# Designing a nanobody against a cyanobacterial DUF6883 protein

The target is a DUF6883 domain-containing protein from an unclassified member of the Cyanobacteriota, and the sequence may cover just one domain.

Target sequence: MRIPVGADIPQEKLTHYLLLPKARNDKSKFLAQAGFTQEHPDALRLAIVSLTQSTETVEDGNNEYGVFYRIEGTLQGINGRNLAVIIIWIRWDVDNSFHFVTLKPQREPRT

Its binding site combines helical, strand and loop segments, with aromatic and aliphatic side chains lying among charged ones. The binder is a 113-residue nanobody.

Starting design: QVQLQESGGGLVQPGGSLRLSCAASGTFSGDSVLGWYRQAPGKERELVASILLTVFLDYAESVEGRFTISRDNVKNTLYLQMNSLKPEDTAMYYCRDMVTNSWGQGTQVTVSS

The predicted pose of the binder on its target:
Amino acid sequence: MRIPVGADIPQEKLTHYLLLPKARNDKSKFLAQAGFTQEHPDALRLAIVSLTQSTETVEDGNNEYGVFYRIEGTLQGINGRNLAVIIIWIRWDVDNSFHFVTLKPQREPRT
Amino acid sequence: QVQLQESGGGLVQPGGSLRLSCAASGTFSGDSVLGWYRQAPGKERELVASILLTVFLDYAESVEGRFTISRDNVKNTLYLQMNSLKPEDTAMYYCRDMVTNSWGQGTQVTVSS
């Protein structure tokens, strides 16, 4: 199953969560490697949506709010660098709408 | 719109502990990122800790290992356990639902002998 077209990502999750600079556990530093910045969240939104629309999801558990769906893939950066990521979505039980949860790095694949 | 109310602040000695609570008037949304912020006198408001869906936790470096964010979805309450408090932790502490951009009124924490 794929996440429906028109599922959106709250701008505040981009600017105040993913792209918020921190001293430790800093998702913004990871995303900046691919050129994503807090001042221009739309580039990150488009990259997340593009990967989401092109990838089948894996159902990955549930909680009191709904069912989690996981996407593993490559996030295309605006500076020519790509990032291996896991994107997590939730389908809310109350209305079956899909909501962006988070993005995190994949572990580096090595043989 | 969710209304938030902090409690649990007060005066405490260095090395002491406090637990802040943030009660919500409605249910936190399932995709909300909840956070504790603080503002010391003469400084900008800064993020101290955030939590998403009880499992995705982030902390400011200055508080990591000393503070613990948690939430109770049955009570619809956000917590901040603060241990090993230092004078530099003195600030007004605010809870926030970062997706709805809802703020509480704040609770004062003062660490002084």

Residues are numbered sequentially along each chain, not by an antibody scheme. All structures and binding changes here come from computation, not experiment. Each variant mutates the parent, the best design so far, and is compared with it.

## The CDR1 and CDR2 loops

What is the predicted binding consequence of D31T?

Result: Decline. In the parent, CDR1's Asp31 makes a backbone hydrogen bond to target Lys13 and lies against Trp92 and His99. The variant has no reliable pose, so the cause is uncertain.

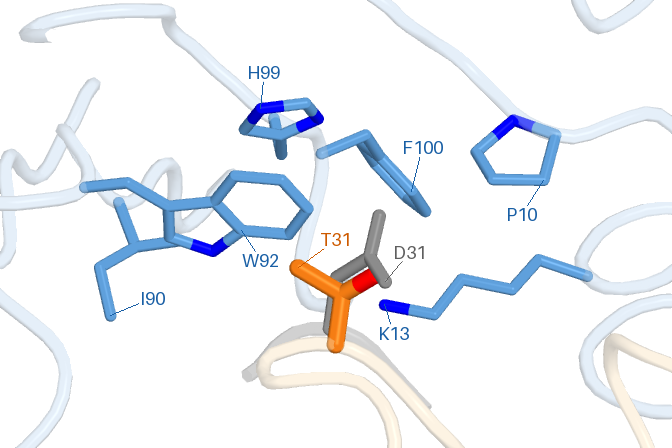
D31T near target Lys13, Trp92 and His99, with the old side chain gray, the new one orange and target residues blue. In every panel, a dashed line is a polar contact in that particular model; the text counts only contacts that most of the models share.

Is F56N+R96T predicted to gain affinity?

Result: No, predicted affinity falls. CDR2's Phe56 rests on target Ile88, Val101 and Thr102, while CDR3's Arg96 only grazes His16. The variant cannot be placed confidently. Losing the aromatic ring is a plausible cause, but the mutations are not tested separately.

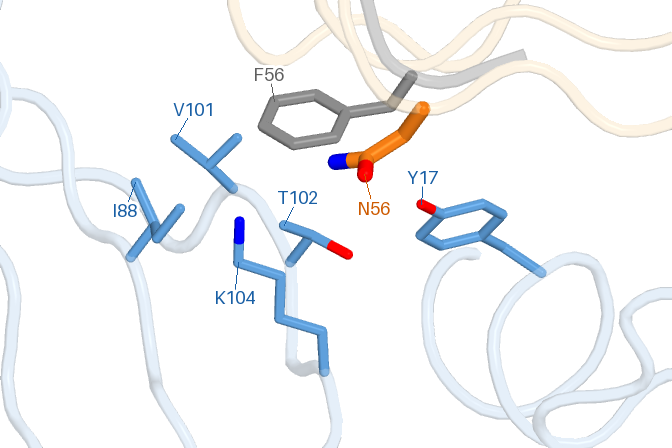
F56N near target Ile88, Val101 and Thr102, with the variant overlaid on the parent's pose.

Does modelled binding drop with L53N?

Result: Yes, it drops. CDR2's Leu53 nestles against target Tyr65, Phe68 and Val101, and the variant has no dependable pose. Asparagine is similar in size but polar, so it probably suits this hydrophobic patch poorly.

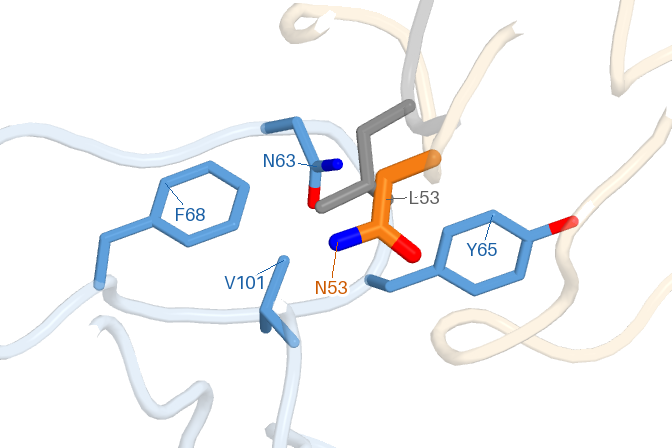
L53N beside target Tyr65, Phe68 and Val101.

## CDR2 beside the target's acidic residues

True or false: T54N changes predicted binding very little.

Result: False; predicted binding improves. The binder's Thr54 has no steady contact, whereas Asn54 hydrogen-bonds to target Glu64 and leans on Tyr65. Its amide reaches farther than threonine's hydroxyl, which may outweigh the loss of framework Asn73's bond to the same glutamate. T54N joins the parent.

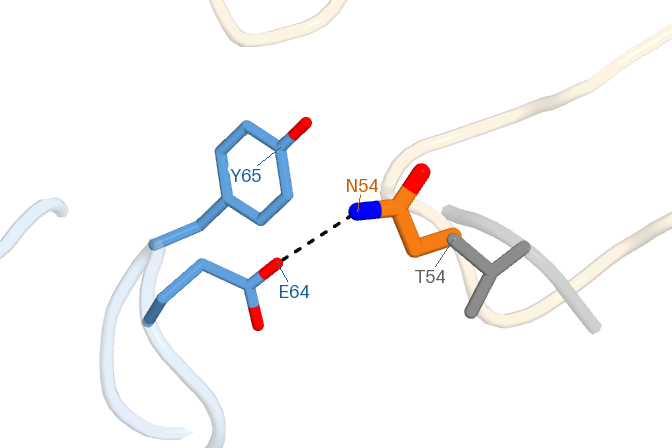
T54N beside target Glu64 and Tyr65.

What is V55R expected to do to binding?

Result: Improvement. The binder's Val55 touches only target Phe68. Arg55 keeps that contact and adds a salt bridge to Asp60 and a hydrogen bond to its backbone. Arginine's long stem and charged tip seem to suit a ring next to an acid. Although binder Asp31 loses touch with target His99, V55R is carried forward.

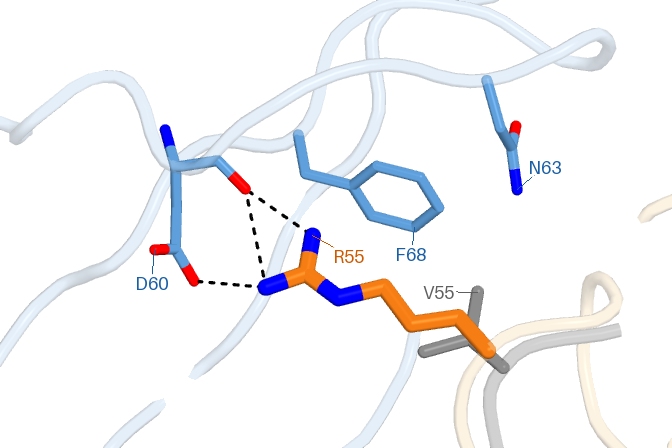
V55R with target Asp60, Asn63 and Phe68.

## Around the target's Lys13, Tyr65 and Phe68

Is D31H a gain-of-affinity mutation in the model?

Result: No, it sharply reduces predicted affinity. The binder's Asp31 sits near the like charge of target Asp8, and His31 hydrogen-bonds to that residue instead, touching Pro10 and His99. However, the Lys13 backbone bond and Trp92 contact disappear, and framework Arg71 and Asn73 stop packing against target Tyr65. These losses apparently outweigh the relieved repulsion.

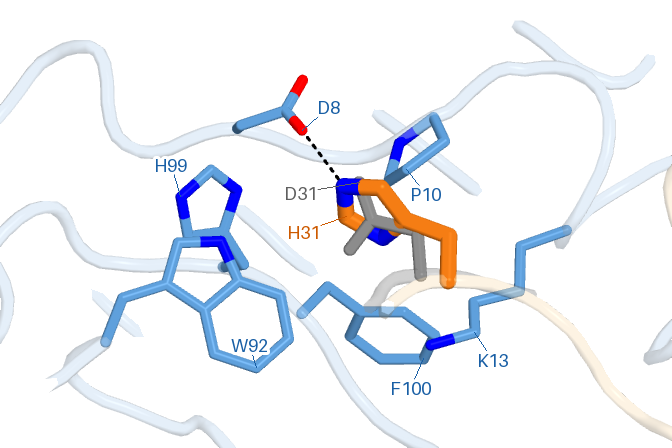
D31H among target Asp8, Pro10, Lys13, Trp92 and His99.

Does predicted binding drop with L52S+M98T?

Result: Yes, it drops steeply. CDR2's Leu52 fits against target Lys13, Tyr17 and Val101, while CDR3's Met98 merely brushes His16 and Leu20. No trustworthy pose emerges. Small, polar serine probably leaves a gap, though M98T may contribute.

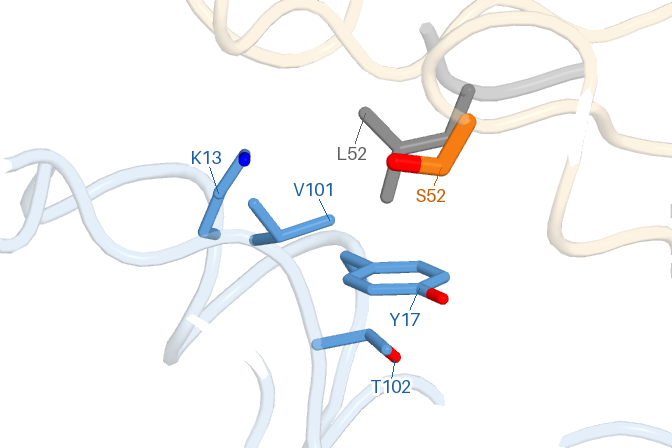
L52S near target Lys13, Tyr17 and Val101.

True or false: L52F+L53D leaves modelled binding much as it is.

Result: False; modelled binding deteriorates greatly. By now the parent's Leu53 also reaches target Ile90 and makes a backbone hydrogen bond to Asn63. The variant has no convincing pose. Phe52 may crowd Leu52's niche, and Asp53 would bring charge into a nonpolar patch; either could be responsible.

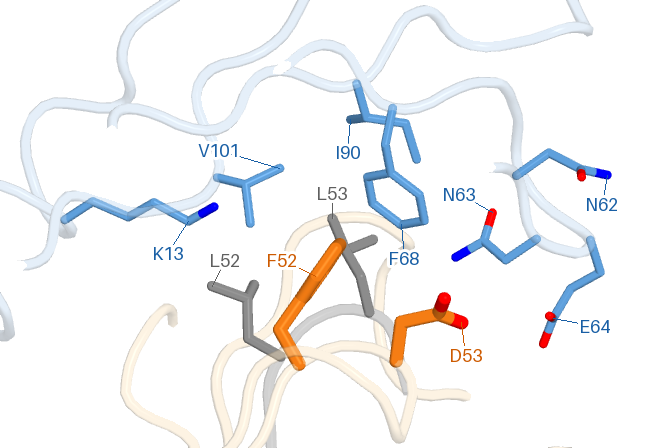
L52F+L53D near target Lys13, Phe68, Ile90 and Val101.

Sum up the predicted effect of R55K on binding.

Result: Decline. The binder's Lys55 still touches target Phe68 but loses Arg55's salt bridge and hydrogen bond to Asp60, and framework Arg71 stops packing against target Tyr65. Positive charge alone seems insufficient without arginine's reach and broad hydrogen-bonding tip.

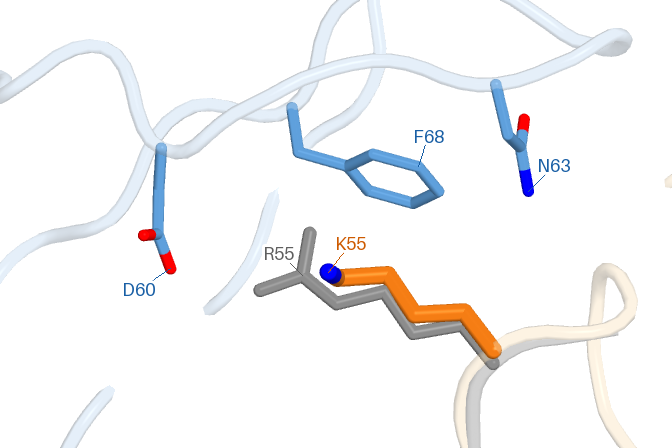
R55K with target Asp60 and Phe68.

Is G30V+N54I expected to raise affinity?

Result: No, predicted affinity falls a long way. CDR1's Gly30 hardly meets target Trp92, whereas Val30 contacts both it and Tyr65. The binder's Ile54 stays against Tyr65 but cannot hydrogen-bond to Glu64, and framework Arg71 loses its packing on Tyr65. The missing bond may matter, but neither mutation is isolated.

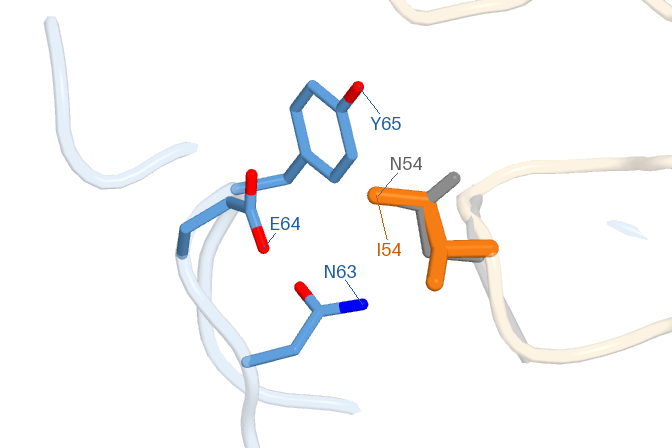
N54I beside target Glu64 and Tyr65.

Does computed binding drop with V33L?

Result: Yes, it drops sharply. Like Val33, the new CDR1 leucine touches target Tyr17. However, target Lys13 loses its bond to the binder's Asp31 backbone and its contact with Leu52. The larger side chain may nudge these neighbours out of place.

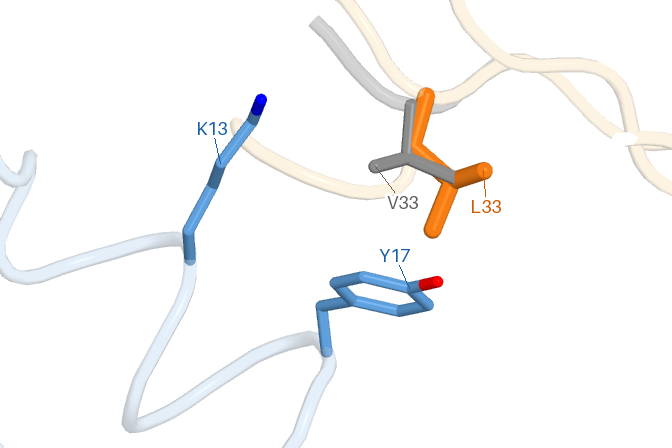
V33L beside target Lys13 and Tyr17.

True or false: L53R makes little difference to predicted binding.

Result: False; predicted binding is far weaker, and the pose is uncertain. The binder's Leu53 is surrounded by target Tyr65, Phe68, Ile90 and Val101. Together with the asparagine and aspartate variants, this suggests that the patch disfavors polar side chains, whatever their charge.

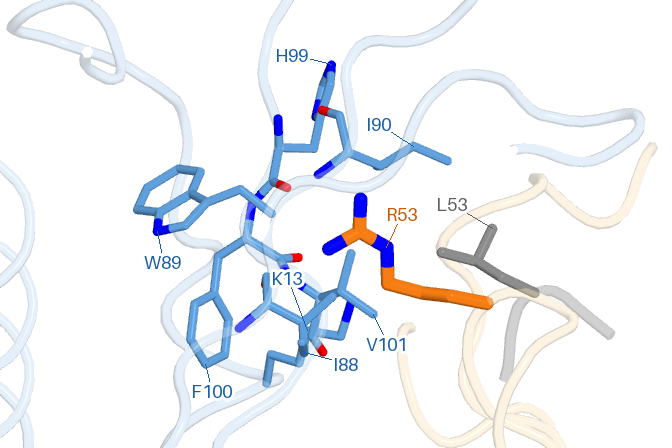
L53R near target Ile88, Ile90 and Val101, with the variant overlaid on the parent's pose.

What does the model predict for binding with D31F+N54R?

Result: A large decline. Bulkier side chains replace the binder's Asp31, beside target Lys13 and Trp92, and Asn54, bonded to target Glu64. Arginine could in principle pair with that glutamate, but without a reliable pose, contacts cannot explain the outcome.

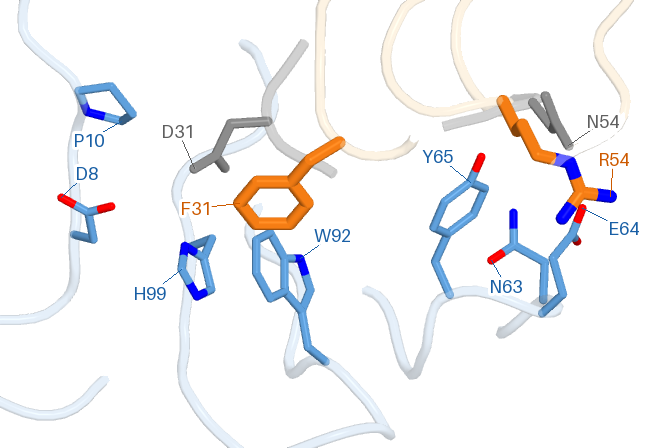
D31F+N54R near target Asp8, Glu64, Tyr65 and Trp92, with the variant overlaid on the parent's pose.

## CDR3 and the rim of the site

Is G30R+V99L predicted to gain affinity?

Result: Yes, predicted affinity improves. Where Gly30 offers almost nothing, the binder's Arg30 lies along target Tyr65, Trp92 and Val94, hydrogen-bonds to Tyr65's backbone and forms a salt bridge with Asp93. In CDR3, Leu99 keeps Val99's contact with target Lys13 and adds Glu12.

Binder Asp31 and Arg71 lose packing against target Pro10 and Tyr65, respectively. The longer side chains plausibly repay this, though the credit cannot be divided. Both enter the parent.

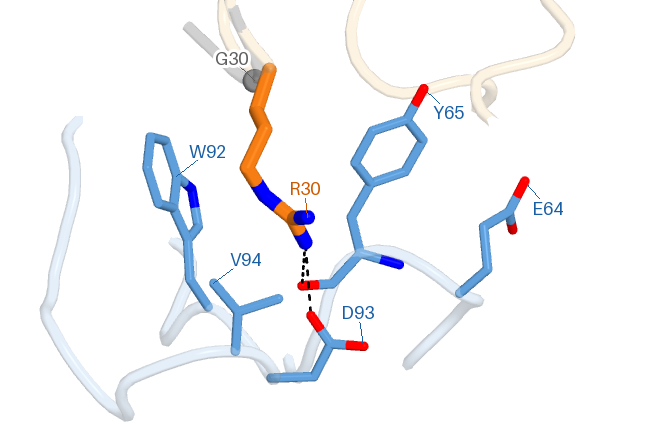
G30R among target Tyr65, Trp92, Asp93 and Val94.

Does modelled binding drop with L99S?

Result: Yes, it drops. The binder's Leu99 covers target Glu12 and Lys13, whereas Ser99 only skims Glu12 and His16. Framework Arg71 also loses its hydrogen bond to target Tyr65. Serine is probably too small and polar to pack against these helical residues.

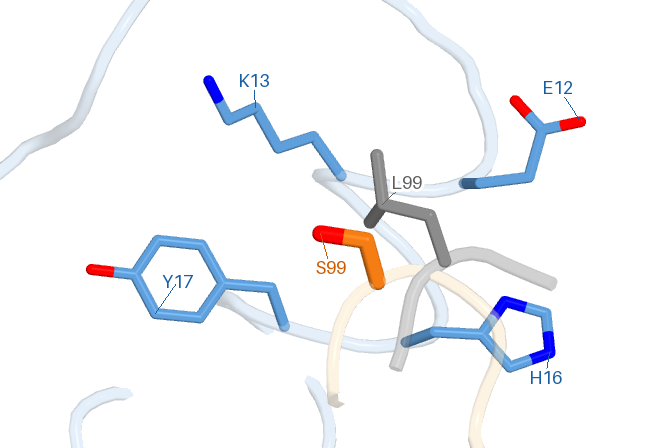
L99S near target Glu12, Lys13 and His16.

True or false: L57A+M98I scarcely changes predicted binding.

Result: False; predicted binding deteriorates. Neither leucine nor alanine at CDR2 position 57 holds a steady target contact. The binder's Ile98 keeps Met98's faint touch on target His16 but not Leu20, and binder Asn54 slips off target Tyr65. These small shifts do not clearly explain the decline.

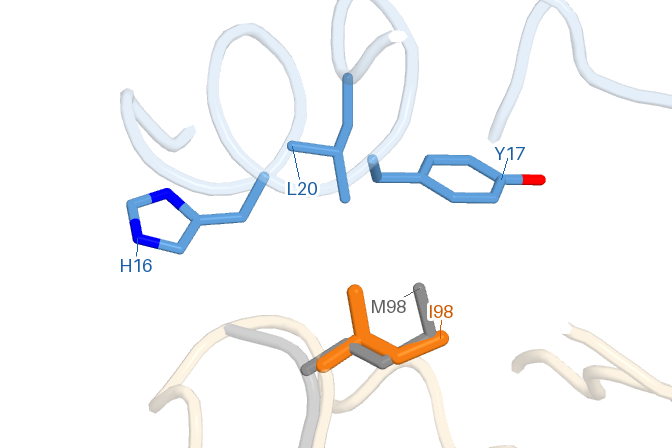
M98I near target His16 and Leu20.

## CDR2 along the target's strands and Arg24 loop

What binding change is predicted for F56Y?

Result: None. Like Phe56, the binder's Tyr56 rests on target Phe68, Ile88, Val101 and Thr102. The ring appears to do the work, and the added hydroxyl gains no hydrogen bond. The parent keeps phenylalanine.

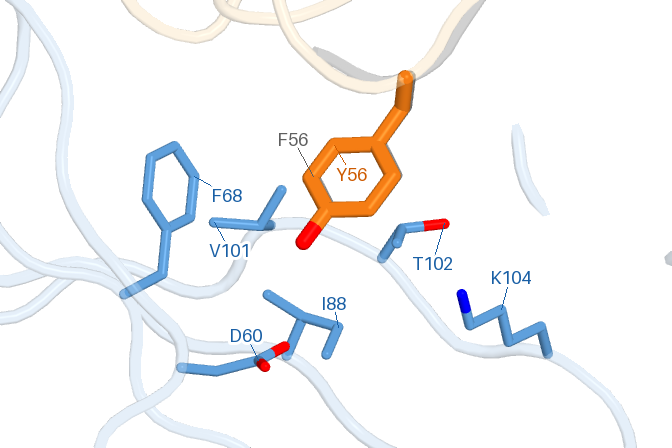
F56Y against target Phe68, Ile88, Val101 and Thr102.

Is Y59H expected to raise affinity?

Result: No, predicted affinity is about the same. Both residues at this CDR2 position make a backbone hydrogen bond to target Arg24, which likely explains why the side chain matters little. Tyr59 stays.

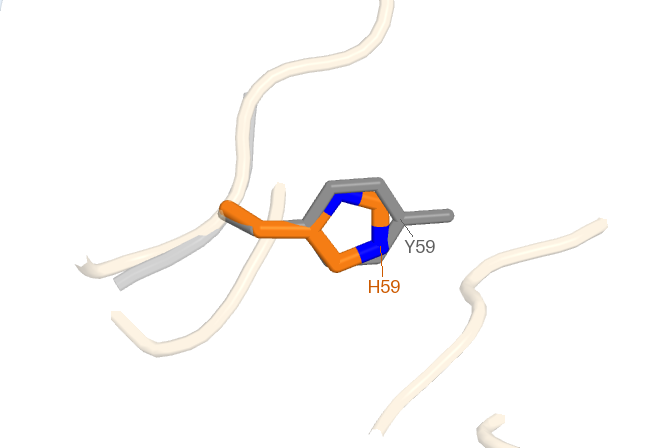
Y59H, with no target residue close enough to be drawn.

## The whole interface

The best design carries G30R+T54N+V55R+V99L. It is predicted to bind far better than the starting design, with a confidently modelled interface.

Final design: QVQLQESGGGLVQPGGSLRLSCAASGTFSRDSVLGWYRQAPGKERELVASILLNRFLDYAESVEGRFTISRDNVKNTLYLQMNSLKPEDTAMYYCRDMLTNSWGQGTQVTVSS

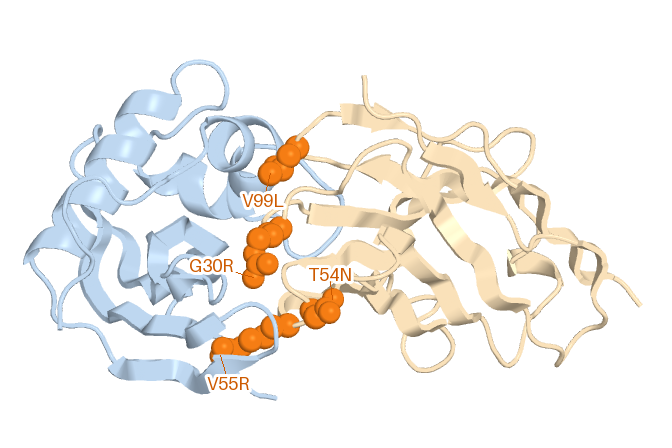
The final complex, with the target pale blue, the binder pale orange and side chains that differ from the start as orange spheres.

## What this target wants

The predictions favor a hydrophobic CDR2 core: Leu52 against target Tyr17 and Val101, Leu53 against Tyr65, Phe68, Ile90 and Val101, and phenylalanine or tyrosine at binder position 56 over target Ile88 and Thr102.

Around that core, they favor polar groups that reach target acids: Asn54 for Glu64, Arg55 for Asp60 and Arg30 for Asp93. Binder Asp58 retains its salt bridge to target Lys22, although it is never varied. Against the target's helical residues, the preferred binder side chains are a compact Val33 and a nonpolar Leu99, the latter introduced only together with Arg30.

The predictions argue against polar or charged replacements for the core leucines, leucine at binder position 33, lysine at 55 and serine at 99. They also favor keeping Asp31: despite its nearness to target Asp8, every variant that replaces it fares worse.